Editing a minibinder against a C40 family peptidase

The target, a C40 family peptidase from Oceanithermus sp. or possibly one domain of it: GRRRPGRPRRCARAAIDTSRLERIASAYLGASYRWGATGPDAFDCSGYVGRVYGELGVALPRSTRDLWARLEPVRDLRPGDLVFFSFGGRGVDHVGIYLGNDRFIHANSVKNRVMIERFSAPWYRKVYLGARRVIPARRTSLR

The starting binder, 83 residues long: MRLSRRERARRFARSYVRLAERLRREHPDLEAEDIAAWALMRHPDHRAVNEDPELARLLLEELRRSGDPEARELARILEEARR

A model of the two together, with the target as the first chain:
């Protein structure tokens, strides 16, 4: 057989392991909503996002406003992207994680639980503001 | 003059119902559950209800006892969401 020495991996931004992300995110299904909480028993919306990505080794800003302001804007959703909403009508006030296939997972404050919902549901479409992509800095930063 | 928790709940219930009625008229394509949740999140005092369990309980009582069928439906929806 052809022997090729292993090529060093490119020093490029690592892709999010979307299977692992979904497993981590789903481990918290049913956890309660509580303002200011970061898990594991209860979360607010950005605390949940931060917990999931933290377990993937990615540190994110704590607040929904900082996530919206500092992360890379995107139009074409991919699993792992953060989806943002304005329920109160005064700018961004909620965030969840897009899982692909018309699903997103978030800490739902009214239903008081982390749950998966349809992204195309009419209500979420009316209050949707846009999406941001988490881009890990380098492979060694993914821990 | 400071309002009692019961009077605050009564006032919240009235304004919540009016907001829900407006949202339903503006968004006839939305399910009642979504309207109920949206009106709550749009209400300027919703945080007070989230942080005070007795106020939340009194709100549900006011909605359940209302002569307005929409208020009673909102109570049912909110109770189901809490399960």
């Amino acid at each position: 057989g052809r022997r090729r020495p292993g090529r060093p991996r490119r020093c490029a931004r690592a892709a999010i392991d979307t299977s692992r992300l979904e497993r981590i995110a789903s481990a918290y299904l049913g956890a309660s909503y509580r303002w200011g909480a970061t898990g594991p028993d209860a979360f607010d919306c950005s605390g949940y996002v931060g917990r999931v990505y933290g377990e993937l080794g990615v540190a994110l800003p704590r607040s929904t406003r900082d996530l919206w302001a500092r992360l890379e804007p995107v139009r074409d959703l991919r699993p792992g992207d953060l989806v943002f909403f304005s329920f109160g009508g005064r700018g961004v006030d909620h965030v969840g994680i897009y899982l692909g296939n018309d699903r997103f997972i978030h800490a739902n404050s009214v239903k008081n639980r982390v749950m998966i919902e349809r992204f195309s549901a009419p209500w979420y479409r009316k209050v949707y503001l846009g999406a941001r992509r988490v881009i890990p800095a380098r492979r060694t930063s993914l821990r | 003059m400071r309002l009692s928790r019961r009077e605050r709940a009564r006032r919240f219930a009235r304004s919540y119902v009016r907001l829900a009625e407006r949202l339903r008229r503006e968004h006839p394509d939305l399910e009642a559950e979504d309207i109920a949740a949206w009106a709550l999140m749009r209400h300027p005092d919703h945080r007070a209800v989230n942080e005070d369990p007795e106020l939340a309980r009194l709100l549900l009582e006011e909605l359940r006892r209302s002569g307005d069928p929409e208020a009673r439906e909102l109570a049912r929806i909110l109770e189901e969401a809490r399960r």

The binder's second helix and the loop before it lie against the target's helical Pro122, Trp123, Lys126 and Val127, and its loop residues Phe87, Gly88, Val110 and Lys111. The binder's fifth helix also reaches Lys111. All structures and binding outcomes here are predictions, with no experiment behind them. Every edit is to the binder, and the working design, the best so far, changes only where stated.

1. L30W enlarges a loop leucine that rests on the target's Pro122, Trp123 and Lys126. As modeled, it appears to impair binding severely. No reliable pose emerges, perhaps because the indole ring is too bulky for this spot.

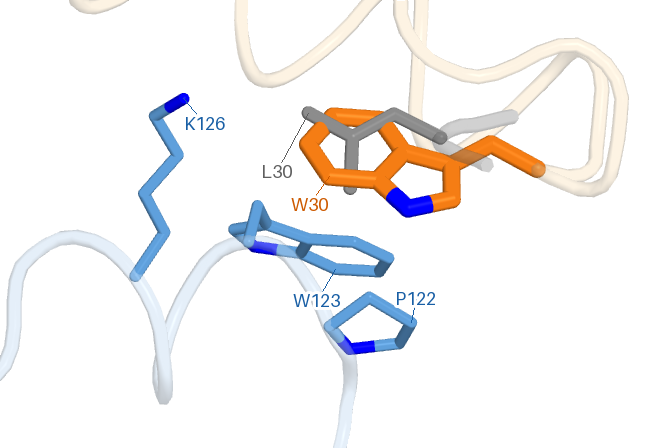
L30W beside the target's Pro122, Trp123 and Lys126, with the old side chain gray, the new one orange and target residues blue. Each close-up shows one of several predicted models, with close polar atoms joined by dashes; the text counts only contacts that most of the models share.

2. A37L lengthens a helix 2 alanine touching the target's Val110 and Trp123. With this edit, predicted affinity is preserved. Leucine keeps both partners, while the binder's Arg42 leaves the target's Phe87. There seems to be room for more hydrocarbon, but no reward.

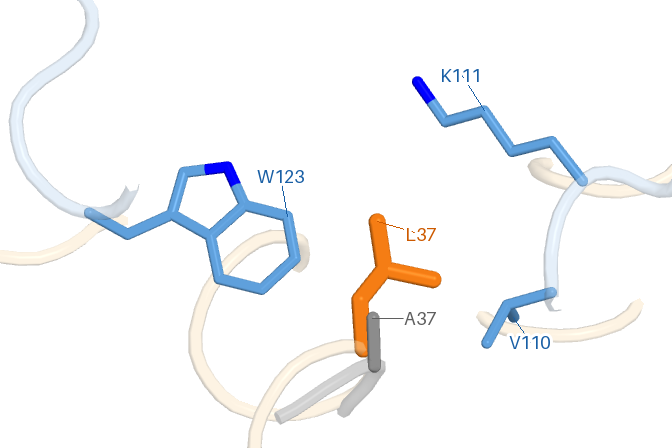
A37L with the target's Val110, Lys111 and Trp123.

3. W38F shrinks a helix 2 tryptophan that contacts the target's Trp123, Lys126 and Val127 and hydrogen-bonds to the Phe87 backbone. Judged against the working design, it confers little change in predicted binding. Phenylalanine retains only Trp123 and Val127. The binder's Arg42 now bonds to the Phe87 backbone, which may compensate.

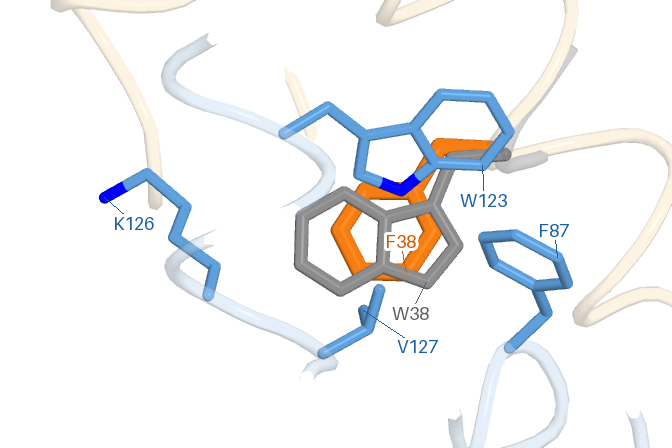
W38F with the target's Phe87, Trp123, Lys126 and Val127.

4. D34F replaces a helix 2 aspartate lying against the target's Trp123. Predicted affinity is greatly diminished, and the binder cannot be placed with confidence. Although an aromatic neighbor might seem to suit tryptophan, the ring may crowd this space.

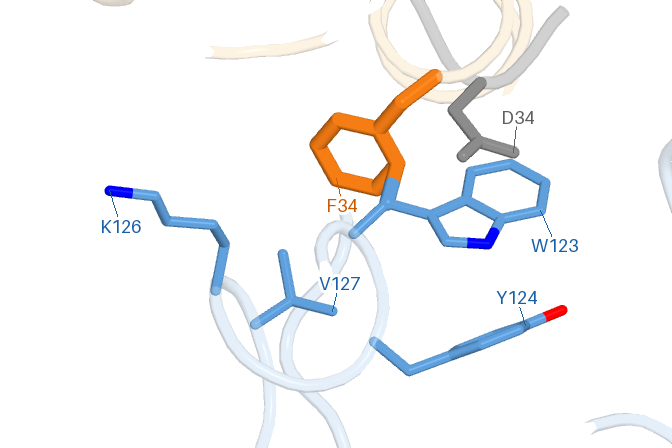
D34F with the target's Trp123, Tyr124, Lys126 and Val127.

5. L30N puts a polar amide in place of the leucine on the target's Pro122, Trp123 and Lys126. Next to the working design, this variant is predicted to bind far worse, with no dependable pose. Since tryptophan also fares poorly, the position probably needs both nonpolar character and moderate size.

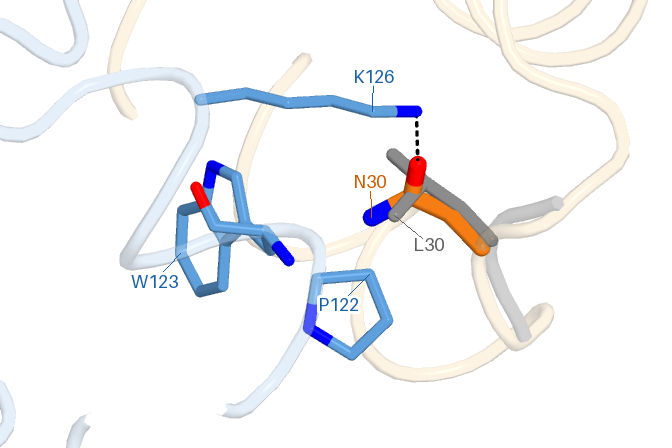
L30N with the target's Pro122, Trp123 and Lys126.

6. R47E reverses the charge of a helix 3 arginine with no stable target contact. The resulting binder is expected to be about as tight as the working design. Glutamate finds no lasting partner either, so charge here seems to matter little.

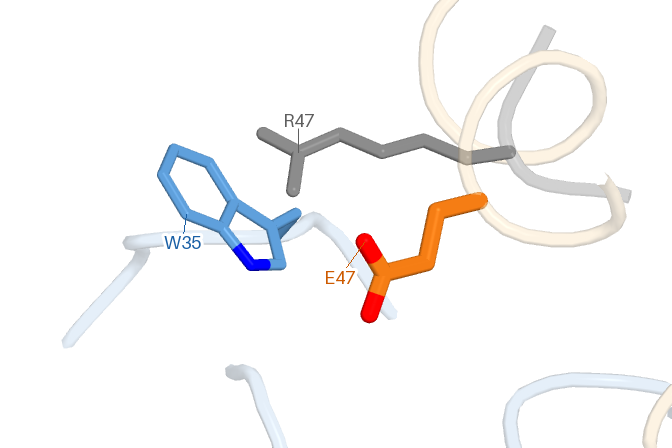
R47E near the target's Trp35.

7. R6E makes the same reversal in helix 1, at an arginine away from the target. It appears in the model to leave binding essentially unaffected. Glutamate also stays clear, and the binder's Ala81 loses contact with the target's Lys111 at no evident cost.

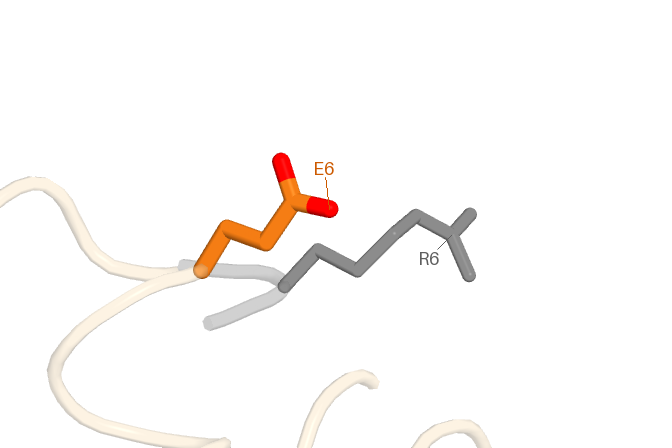
R6E, with no target residue close enough to draw.

8. M41V shortens a helix 2 methionine nestled against the target's Phe87, Val110 and Trp123. Computed affinity holds roughly steady. Valine reaches all three, suggesting that a smaller nonpolar group suffices. The binder's Asn50 gains a hydrogen bond to the target's Ser109 backbone, while its Glu33 loses a salt bridge to Lys111 and its Arg42 leaves Phe87.

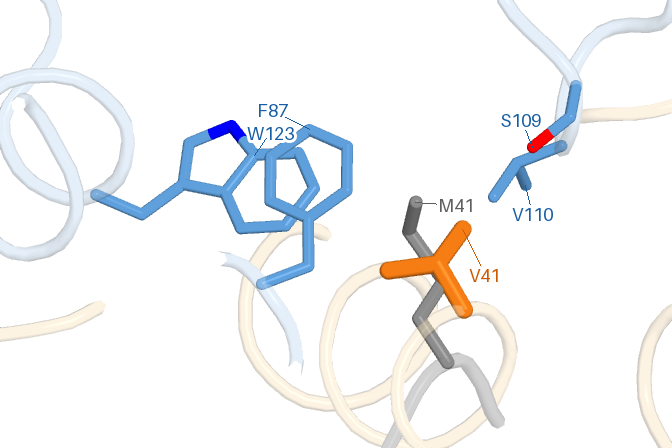
M41V with the target's Phe87, Ser109, Val110 and Trp123.

9. L30I substitutes an isomer for the leucine on the target's Pro122, Trp123 and Lys126. Judged against the working design, it confers no appreciable change in modeled binding. Isoleucine keeps all three contacts, although the binder's His27 and Asp29 lose their hydrogen bond and salt bridge to Lys126. Taken with tryptophan and asparagine, this points to a need for a medium aliphatic side chain.

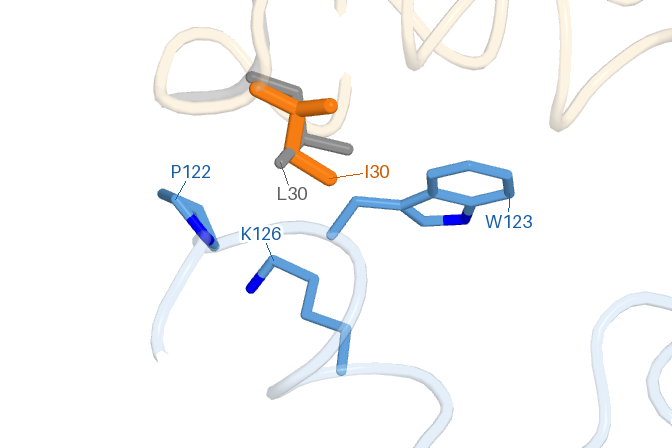
L30I with the target's Pro122, Trp123 and Lys126.

10. A56L enlarges a helix 4 alanine that has no persistent target contact. Predicted affinity improves, and the edit joins the working design. Leucine has no such contact either, while the binder's Met41 and Arg42 lose touch with the target's Trp123 and Phe87, respectively. The contacts do not explain the gain; better packing within the binder is one possibility.

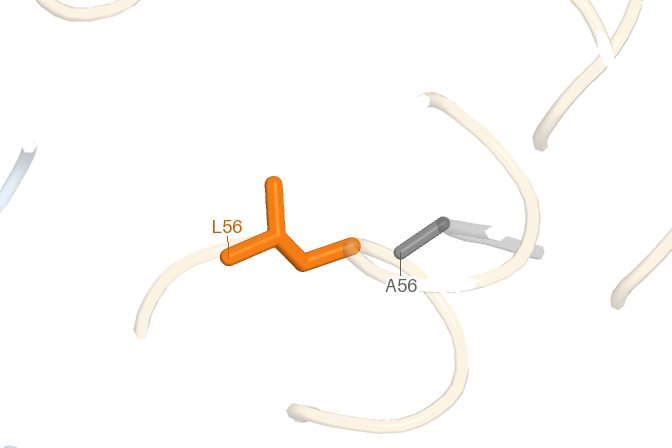
A56L, with no target residue close enough to draw.

11. R82Y replaces a helix 5 arginine that, in the working design, hydrogen-bonds to the backbone of the target's Ser109 and Val110 and lies against Asn112. This variant is predicted to bind far worse. Tyrosine only grazes Ser109 and Val110. The binder also loses Glu33's salt bridge to the target's Lys111 and Ala81's backbone hydrogen bond to Arg113. A rigid phenol probably cannot replace arginine's flexible reach and multiple hydrogen-bond donors.

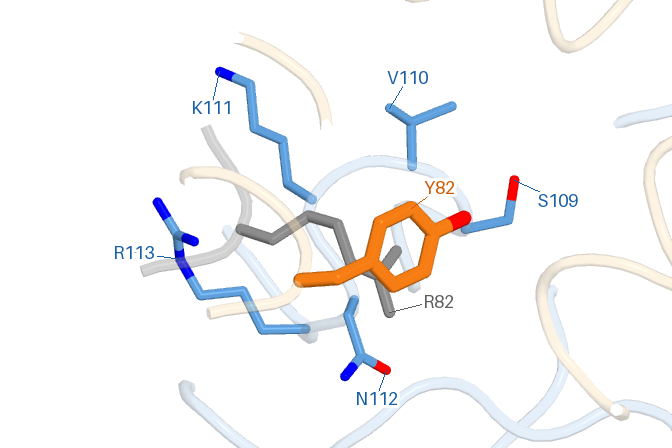
R82Y beside the target's Ser109 through Arg113.

12. E62A trims a helix 4 glutamate that holds no steady contact with the target. The resulting binder is modeled as about equally tight. Alanine likewise stays off the interface, which probably explains why the charge is dispensable.

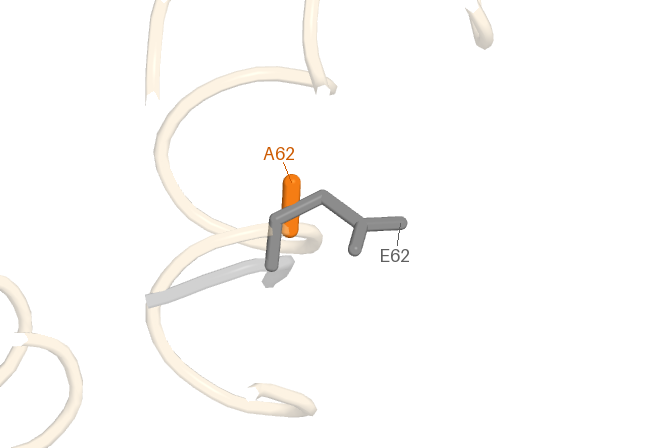
E62A, with no target residue close enough to draw.

13. A81L enlarges a helix 5 alanine that touches the target's Lys111 and hydrogen-bonds through its backbone to Arg113. As modeled, it appears to leave binding about the same. Leucine touches both Val110 and Lys111, but the Arg113 bond disappears, as does the bond from the binder's Arg82 to the target's Ser109. Added packing may offset these losses.

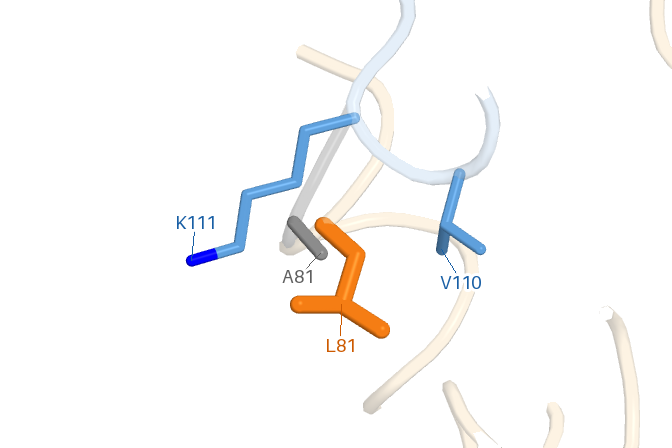
A81L with the target's Val110 and Lys111.

14. L40Y replaces a helix 2 leucine resting on the target's Val110. Predicted affinity is largely preserved. Tyrosine merely brushes Val110, and the binder's Glu33 loses its salt bridge to the target's Lys111, so neither interaction looks essential.

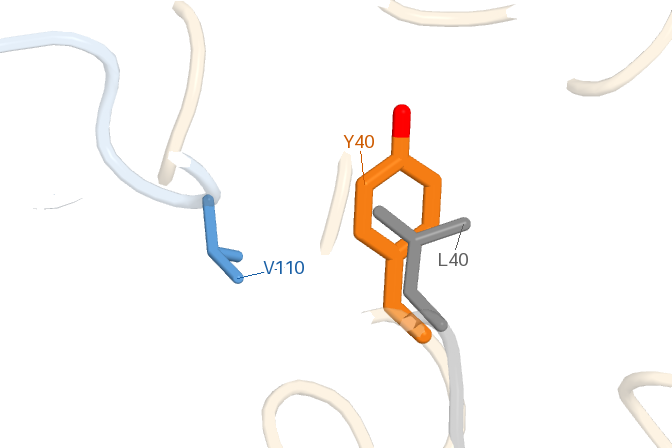
L40Y with the target's Val110.

15. H46F replaces a helix 3 histidine lacking any lasting target contact. Judged against the working design, it confers improved predicted binding and is carried forward alongside A56L. Phenylalanine only skims the target's Ser109. However, the binder's Met41 regains the target's Trp123, and its Asn50 now packs against and hydrogen-bonds to Tyr33. The ring may help indirectly by settling helix 3 against the target.

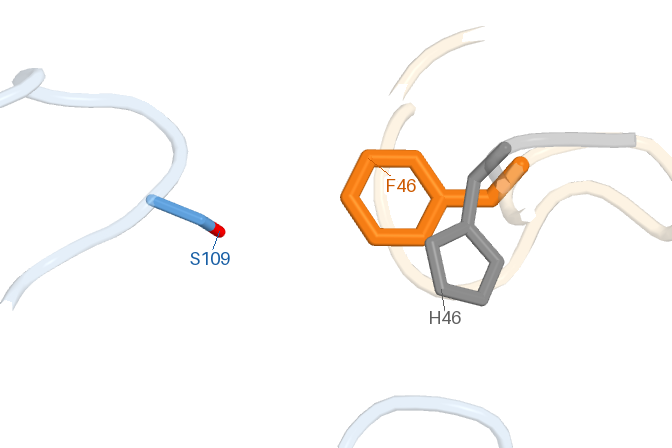
H46F near the target's Ser109.

16. R82L removes the arginine that now hydrogen-bonds to the target's Val110 backbone and contacts Lys111 and Asn112. Computed affinity is sharply diminished. Leucine hardly reaches Val110. The binder's Trp38 gains packing with the target's Phe87, but its Leu40 leaves Val110 and its Asn50 loses the Tyr33 bond. Like tyrosine, leucine lacks the guanidinium group that seems to secure this loop.

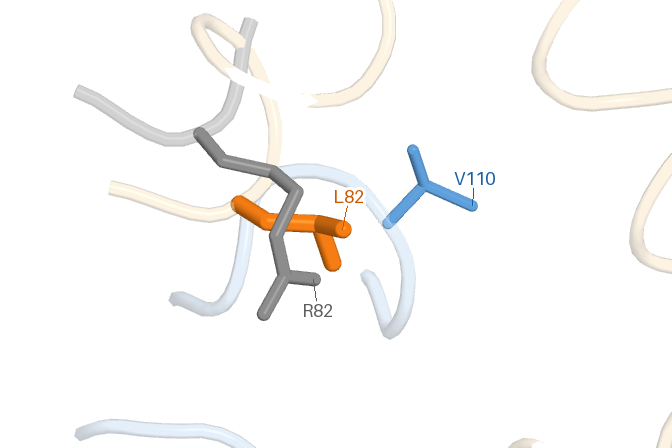
R82L with the target's Val110, the old binder overlaid on the new pose.

17. A81D puts a carboxylate on the alanine that touches the target's Lys111 and shares a backbone hydrogen bond with Arg113. Next to the working design, this variant is predicted to bind far worse. Aspartate still touches Lys111 but forms no salt bridge, and the Arg113 bond is lost. The binder's Phe46 gains the target's Ser109 and Val110, and its Arg47 gains Trp35, while its Glu33 leaves Lys111 and its Asn50 leaves Tyr33. Leucine loses the Arg113 bond without penalty, so a poorly accommodated negative charge is the likelier cause.

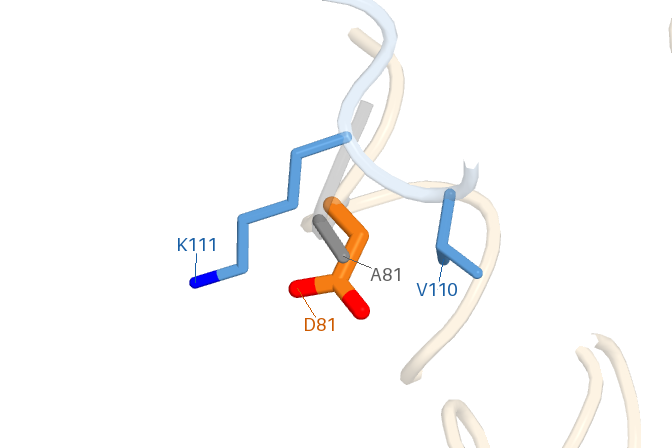
A81D with the target's Val110 and Lys111.

The best design is A56L+H46F, predicted to bind far better than the start, with a confidently modeled interface: MRLSRRERARRFARSYVRLAERLRREHPDLEAEDIAAWALMRHPDFRAVNEDPELLRLLLEELRRSGDPEARELARILEEARR

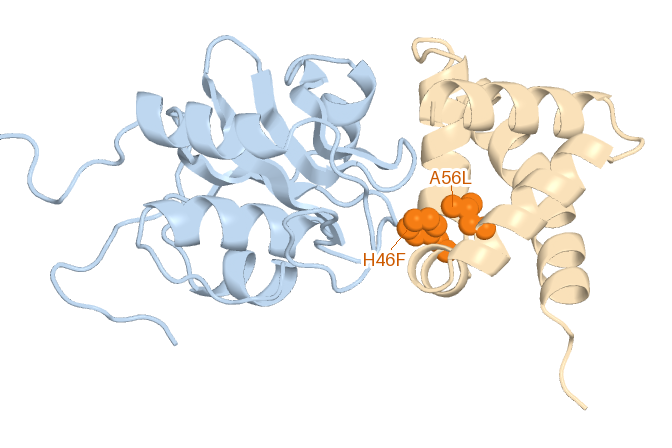
The final complex, with the target pale blue, the binder pale orange and the side chains that differ from the start as orange spheres.

The predictions favor nonpolar coverage of the target's Trp123, Val110 and their neighbors. Binder position 30 wants leucine or isoleucine, rather than tryptophan or asparagine, and position 34 prefers aspartate to phenylalanine. The rest of helix 2 is more forgiving, accepting alanine or leucine at 37, tryptophan or phenylalanine at 38, leucine or tyrosine at 40, and methionine or valine at 41.

Along the target's Ser109 to Arg113 stretch, the predictions favor binder Arg82 bonding to the backbone, with a nonpolar residue beside it at 81. Avoid tyrosine or leucine at 82 and aspartate at 81. Finally, they favor Leu56 and Phe46, which barely meet the target, if at all, and may support the interface indirectly, including its edge where binder Asn50 and Glu51 meet the target's Tyr33 and Trp35.